# Side-chain variants of a minibinder against a bacterial hemerythrin-like domain-containing protein

Target, a bacterial hemerythrin-like domain-containing protein: MLIEKVNPVAFEPMNEIHNRELEYVNRLYEAIENDSNVEKAYEEFLNDVKEHFAFEEKLMEKYNFFAIVPHKMEHDRILNELEELKKDLNDREYLKDYLTKSFVPWLENHINTIDTVTAGFFKMVNATI

Starting minibinder, 63 residues: MSKEELYLMRAKEAAKNHGLEFQFIDEEGDEVHVYAANEETGSVYLIKLDKNGNFLSVKKIEL

Backbone model:
């Protein structure tokens, strides 16, 4: 298991999405360790990341979140990295290093910084899905 | 003046005193957390006040 938990934020639908993302990244990590079904696990992980970012971005747009630009720029940067990484899925050590040294540290920081602010904003405006 | 109105007034003053645009507040334990932005750069800041309105800290939220 690569990551067990992240800090909760003030808007519960985001916590559900963050916890789901942990499941997908952990399944991908196990697939790499077992050298089995890595490409399938990667596509499932990538689709989950896309759904996570789309959910947040739609709500940020709906409620005119004041910091949507820097938040979305972080999302776009990560998605670009993950799309480029598709070219290197057969390099299991490179993919494993990316997850452990880049993606997970980014996710923890992103949740603890801009997602915390964004979730606090959604709570204040009584955001609904 | 209600407690909420007092906290909001103090938070807006705190943001102004730091040259920031007030956005919203959140109560966290014995603190009032003031979220504000630099209007020119879009950078987000967290100003912490105690429940009596005393300044505790200010920091930029680094992405």
């Amino acid at each position: 298991m690569l990551i067990e938990k992240v800090n909760p934020v003030a808007f519960e639908p985001m916590n559900e999405i963050h916890n789901r993302e942990l499941e997908y990244v952990n399944r991908l990590y196990e697939a790499i360790e077992n050298d089995s079904n890595v490409e399938k696990a990667y596509e499932e992980f990538l689709n989950d990341v896309k759904e996570h970012f789309a959910f947040e971005e739609k709500l940020m747009e709906k409620y005119n979140f004041f910091a949507i630009v820097p938040h979305k720029m972080e999302h776009d940067r990560i998605l670009n990295e993950l799309e480029e990484l598709k070219k290197d899925l057969n390099d299991r050590e490179y993919l494993k290093d990316y997850l452990t040294k880049s993606f997970v540290p980014w996710l923890e920081n992103h949740i603890n910084t801009i997602d915390t602010v964004t979730a606090g904003f959604f709570k204040m405006v009584n955001a609904t899905i | 003046m209600s407690k909420e109105e007092l906290y909001l007034m103090r938070a807006k003053e705190a943001a102004k005193n730091h040259g920031l645009e007030f956005q919203f507040i959140d109560e966290e334990g014995d603190e009032v957390h003031v979220y504000a932005a630099n209007e020119e750069t879009g950078s987000v800041y967290l100003i912490k006040l105690d429940k009596n309105g005393n300044f505790l800290s200010v920091k930029k939220i680094e992405l």

The site comprises target loop residues F66 and A67 and a helical surface that includes P70, E74, T113, I114, V117, G120, F121, K123 and M124. The binder faces it with three strands and its C-terminal loop. All structures and binding outcomes here are computed, not measured. Each step modifies the best design so far, called the incumbent.

Step 1. Y35K+I61W replaces binder Y35, which rests on target V117, and I61, which contacts target T113 and V117. In simulations, the variant is predicted to bind far less favorably than the incumbent and is dropped. No reliable pose emerges; a charge beside V117, the bulk of tryptophan, or both may be responsible.

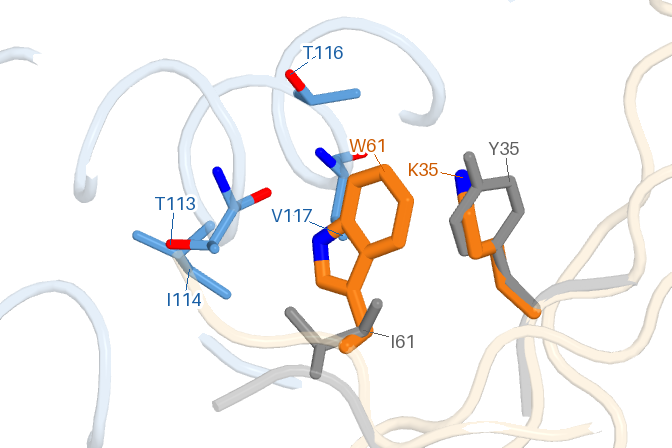
Y35K+I61W overlaid on the earlier pose near target T113 and V117, with old side chains gray, new ones orange and target residues blue. In every panel, a dashed line is a polar contact in that particular model; only those that persist from model to model count as bonds in the text.

Step 2. D26E+L63M alters D26, salt-bridged to target K123, and terminal L63, which lies against target P70, E74 and I114. Predicted binding appears enhanced, and both changes are kept. E26 loses the bridge and only grazes target A10 and G120, M63 retains leucine's partners, and binder F24 gains target V117. The bridge thus seems dispensable.

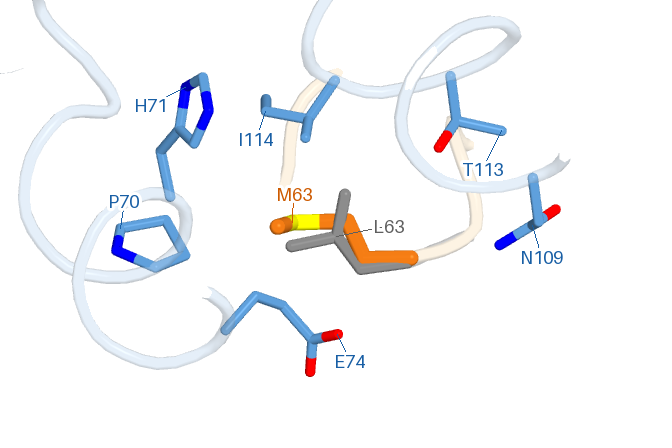
L63M beside target P70, E74 and I114.

Step 3. F24E replaces the first-strand ring that contacts target F66, V117, G120, F121 and M124. The modelled complex seems far more loosely bound, so F24 stays. The binder cannot be placed confidently, probably because burying a carboxylate in this nonpolar patch is costly.

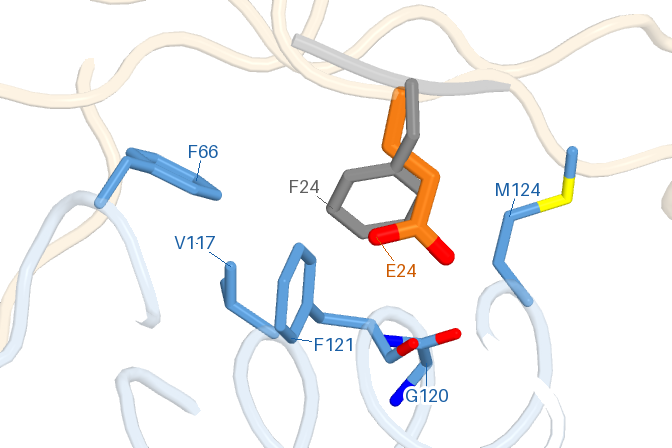
F24E overlaid on the earlier pose among target F66, F121 and M124.

Step 4. K51E reverses the charge of a binder loop residue with no steady target contact. The change improves predicted binding and is carried forward. E51 also lacks a steady partner, so contacts do not explain the gain.

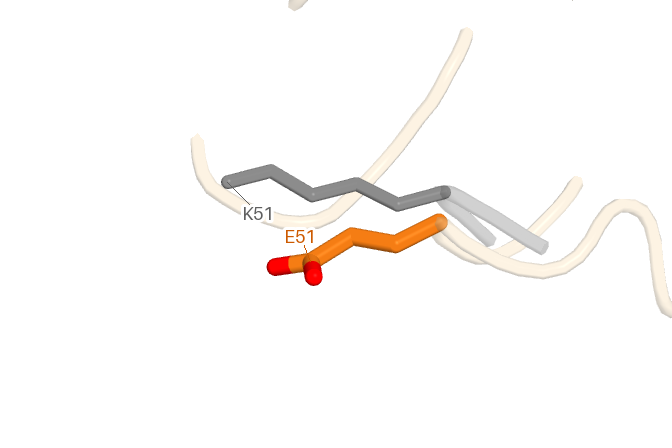
K51E, with no target residue close enough to draw.

Step 5. F24E+I61K puts charges where the binder meets the target's F66/F121 patch and its T113/V117 surface. Modelled binding is greatly reduced, and the incumbent stands. The pose is uncertain, as with F24E alone, so the part played by K61 is unclear.

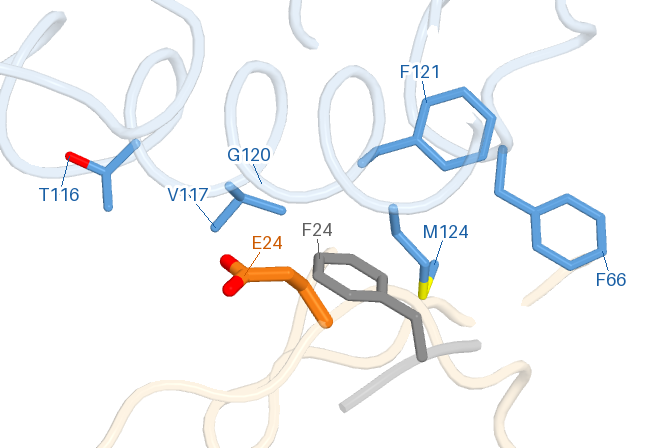
F24E near target F66, V117, F121 and M124.

Step 6. F24M+I61K pairs methionine at the same target patch with lysine at the T113/V117 contact. Computed affinity falls sharply relative to the incumbent, which remains. No dependable pose results; loss of the ring and the added charge are both plausible causes.

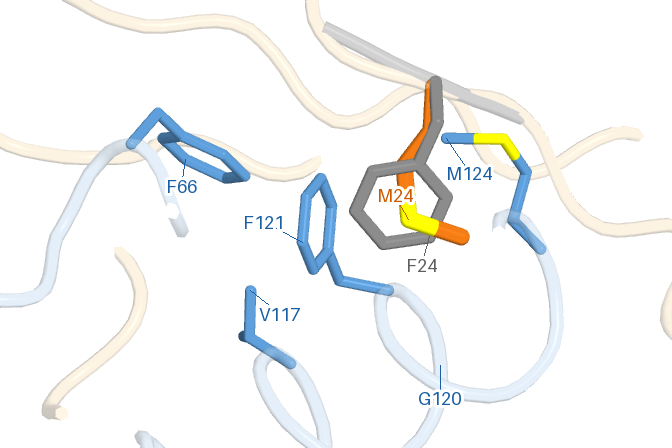
F24M overlaid on the earlier pose near target F66, F121 and M124.

Step 7. F24V shrinks the side chain lying among target F66, F121 and M124 while keeping it nonpolar. The variant is predicted to bind far less favorably and is discarded. Its placement is unresolved, suggesting that this position needs reach or a flat ring as well as hydrophobicity.

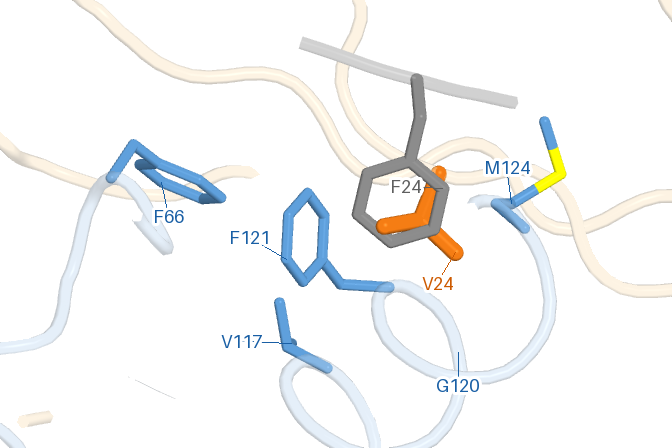
F24V facing target F66, G120, F121 and M124.

Step 8. E26L+V44I changes E26, which skims target A10 and G120, and third-strand V44, which sits on target F66 and V117. Predicted binding appears greatly enhanced, making this the incumbent. L26 packs against target G120, K123 and M124, while I44 keeps valine's partners. Leucine may extend the nonpolar contact beside binder F24, and isoleucine may fill space better, but their shares cannot be separated.

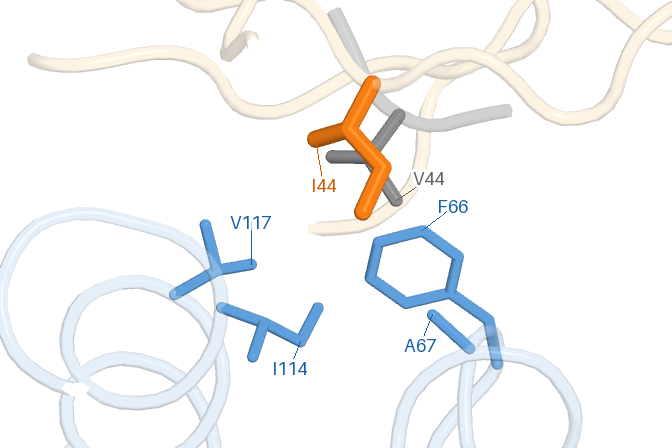
V44I beside target F66, A67, I114 and V117.

Step 9. L26V+E28L shortens the leucine on target G120, K123 and M124 and replaces first-strand E28, which brushes target K123. The modelled complex seems more loosely bound, and neither change is kept. V26 reaches only G120 and L28 finds no steady partner, so lost packing is the likely cause.

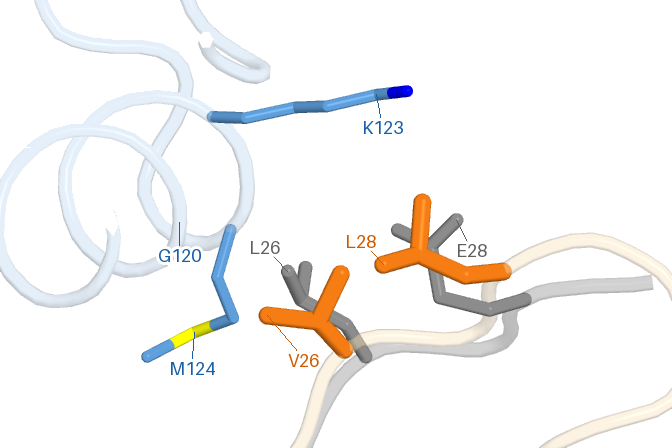
L26V+E28L near target G120, K123 and M124.

Step 10. Q23Y+I44M alters two strand residues that contact target F66, with I44 also touching target V117. The pair greatly weakens predicted binding and is dropped. No trustworthy pose is found; tyrosine may crowd F66, or flexible methionine may fit less well than a β-branched residue.

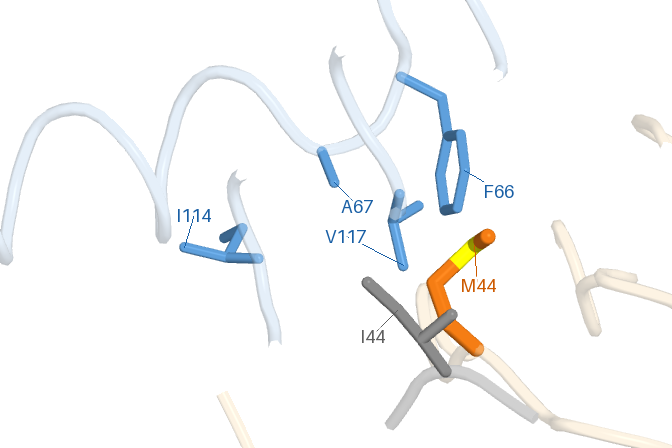
I44M near target F66, A67 and V117.

Step 11. F24Y+L26D adds a hydroxyl to the ring in the target's F66/F121 patch and restores aspartate where leucine meets target G120, K123 and M124. Binding is expected to be much reduced, and the incumbent stays. Y24 keeps most ring contacts and hydrogen-bonds to the backbone of target V117, and binder I44 gains target A67, but D26 has no steady contact. The new bond apparently cannot offset lost leucine packing or the cost of burying a hydroxyl.

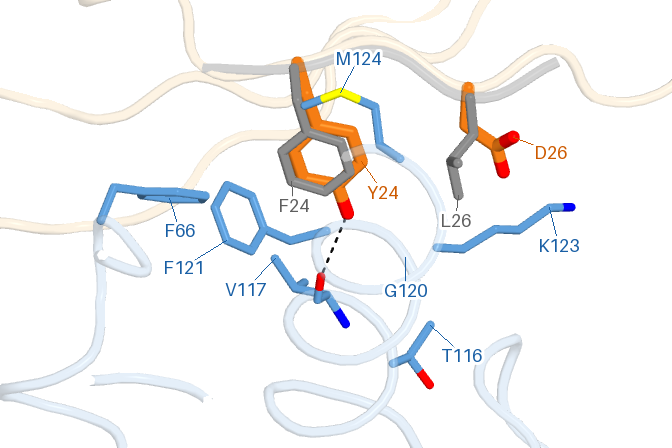
F24Y+L26D near target F66, V117, F121 and K123.

Step 12. I61T+M63N makes the binder's terminal loop more polar where I61 meets target T113 and V117 and M63 meets target P70, E74 and I114. Computed affinity decreases steeply, and the variant is set aside. Its pose is unreliable, plausibly because the loop depends on nonpolar packing.

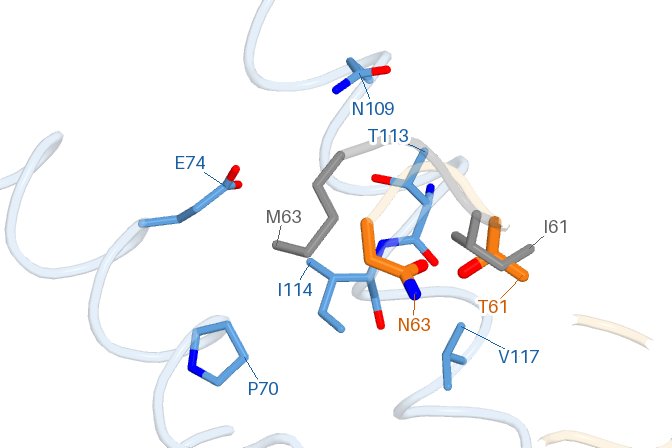
I61T+M63N overlaid on the earlier pose near target P70, T113, I114 and V117.

Step 13. Q23I+I44W replaces the glutamine on target F66 and enlarges the residue on target F66 and V117. In simulations, the variant is predicted to bind far less favorably than the incumbent, which is retained. No clear binding mode emerges. Tryptophan may be too large here, although Q23I could contribute.

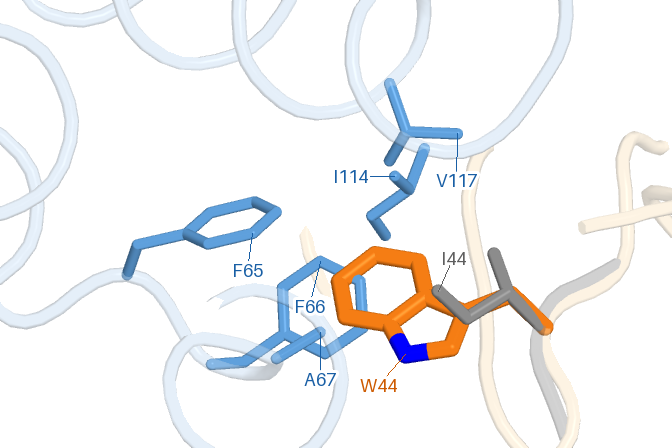
I44W overlaid on the earlier pose near target F65, F66 and V117.

Step 14. I61V+E62H trims the isoleucine on target T113 and V117 and replaces E62, which lightly touches target N109 and T113. Predicted binding appears diminished, so neither change is adopted. Both positions keep their partners, and the contacts offer no clear explanation.

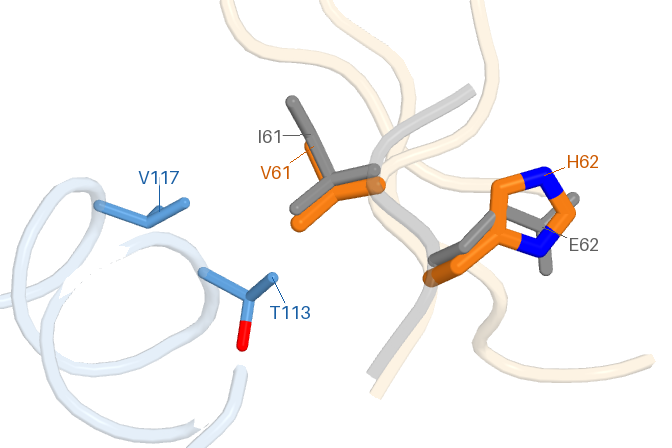
I61V+E62H beside target T113 and V117.

Step 15. A37T+M63I changes second-strand A37, now only grazing target F66, and M63, which lies on target P70, E74 and I114. The modelled complex seems more tightly bound, and the variant becomes the incumbent. T37 packs against F66, while I63 keeps E74 and I114 but loses P70. Fuller coverage of F66 or a less flexible terminal side chain may account for the gain.

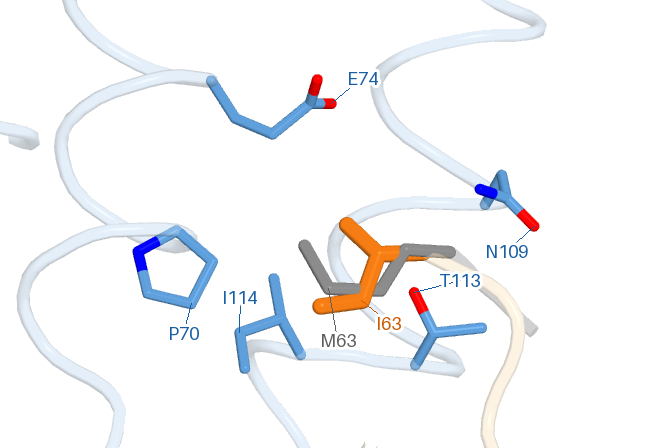
M63I near target P70, E74 and I114.

Step 16. F24K substitutes lysine for the ring contacting target F66, G120, F121 and M124. The change severely weakens predicted binding and is dropped. As with glutamate, the pose is uncertain, suggesting that neither charge can stand in for aromatic packing.

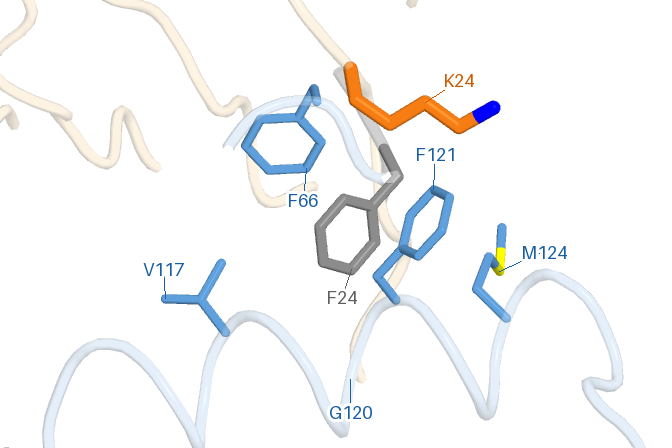
F24K among target F66, G120, F121 and M124.

Step 17. I61Y+I63H puts rings in place of the isoleucines on target T113/V117 and E74/I114. Binding is expected to be greatly reduced, and the incumbent holds. Y61 keeps its partners and binder E28 gains a salt bridge to target K123, but H63 loses I114 and only skims nearby residues. Poorer terminal packing is a likely contributor.

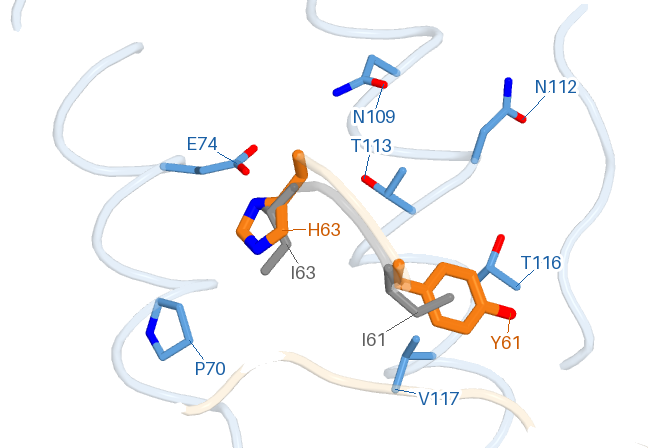
I61Y+I63H near target P70, E74, T113 and V117.

Step 18. Q23L+L26H changes the glutamine on target F66 and the leucine on target G120, K123 and M124. Computed affinity drops far below that of the incumbent, which stays. No convincing pose results. Histidine may suit this surface poorly, though every variant lacking Q23 also fares badly.

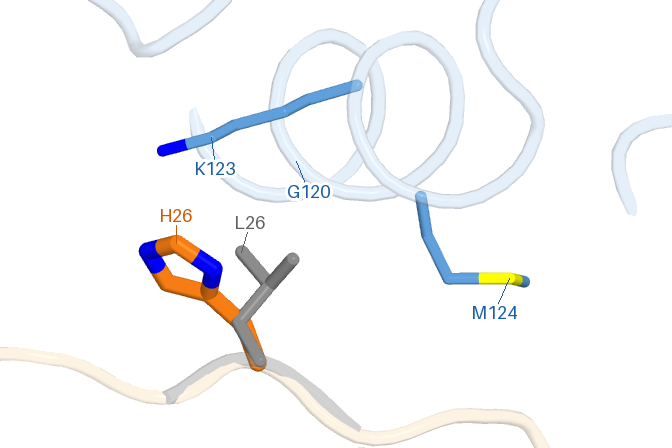
L26H overlaid on the earlier pose near target G120, K123 and M124.

Step 19. I61L+I63F reshapes the nonpolar side chains on target T113/V117 and E74/I114. The variant is predicted to bind less favorably than the incumbent and is not kept. F63 adds target P70 and T113, and binder E62 gains a backbone hydrogen bond to target N109, but L61 only brushes its partners. Looser packing at position 61 may outweigh those additions.

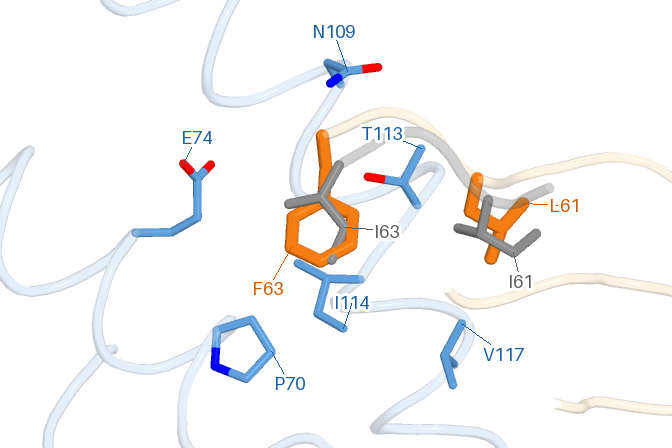
I61L+I63F near target P70, T113, I114 and V117.

The best design is the step 15 incumbent, which carries D26L+A37T+V44I+K51E+L63I relative to the start. It has a confidently modelled interface and is predicted to bind far better than the starting design.

Final sequence: MSKEELYLMRAKEAAKNHGLEFQFILEEGDEVHVYATNEETGSIYLIKLDENGNFLSVKKIEI

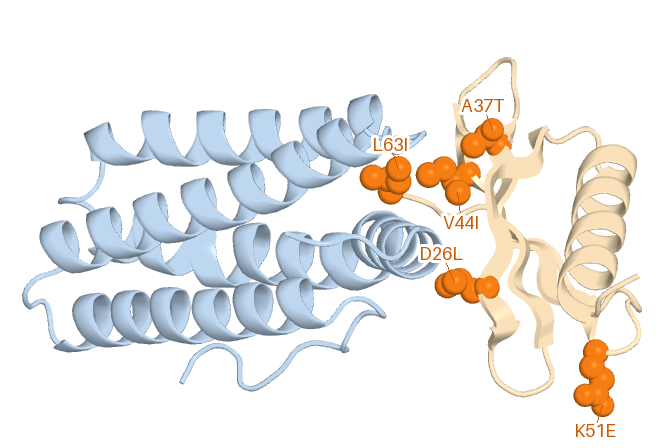
The final complex, with the target pale blue, the binder pale orange and side chains that differ from the start as orange spheres.

The predictions favor a largely nonpolar binder face with closely fitted side chains. The clearest preference is phenylalanine at binder position 24, against target F66, G120, F121 and M124, where valine or either charge alone is very costly. The other interface preferences are inferred from paired changes: leucine at 26 across target G120, K123 and M124; Q23, T37 and I44 around target F66; Y35 on target V117; and isoleucines at 61 and 63 along target T113, V117, I114 and E74. Glutamate at binder position 51 is also favored, without a contact to explain it.

The predictions disfavor charged or polar replacements at 24, 26, 61 and 63, bulky rings at 44 and 61, and shorter side chains at 24, 26 and 61. An added hydrogen bond or salt bridge does not appear to compensate for lost packing on this target.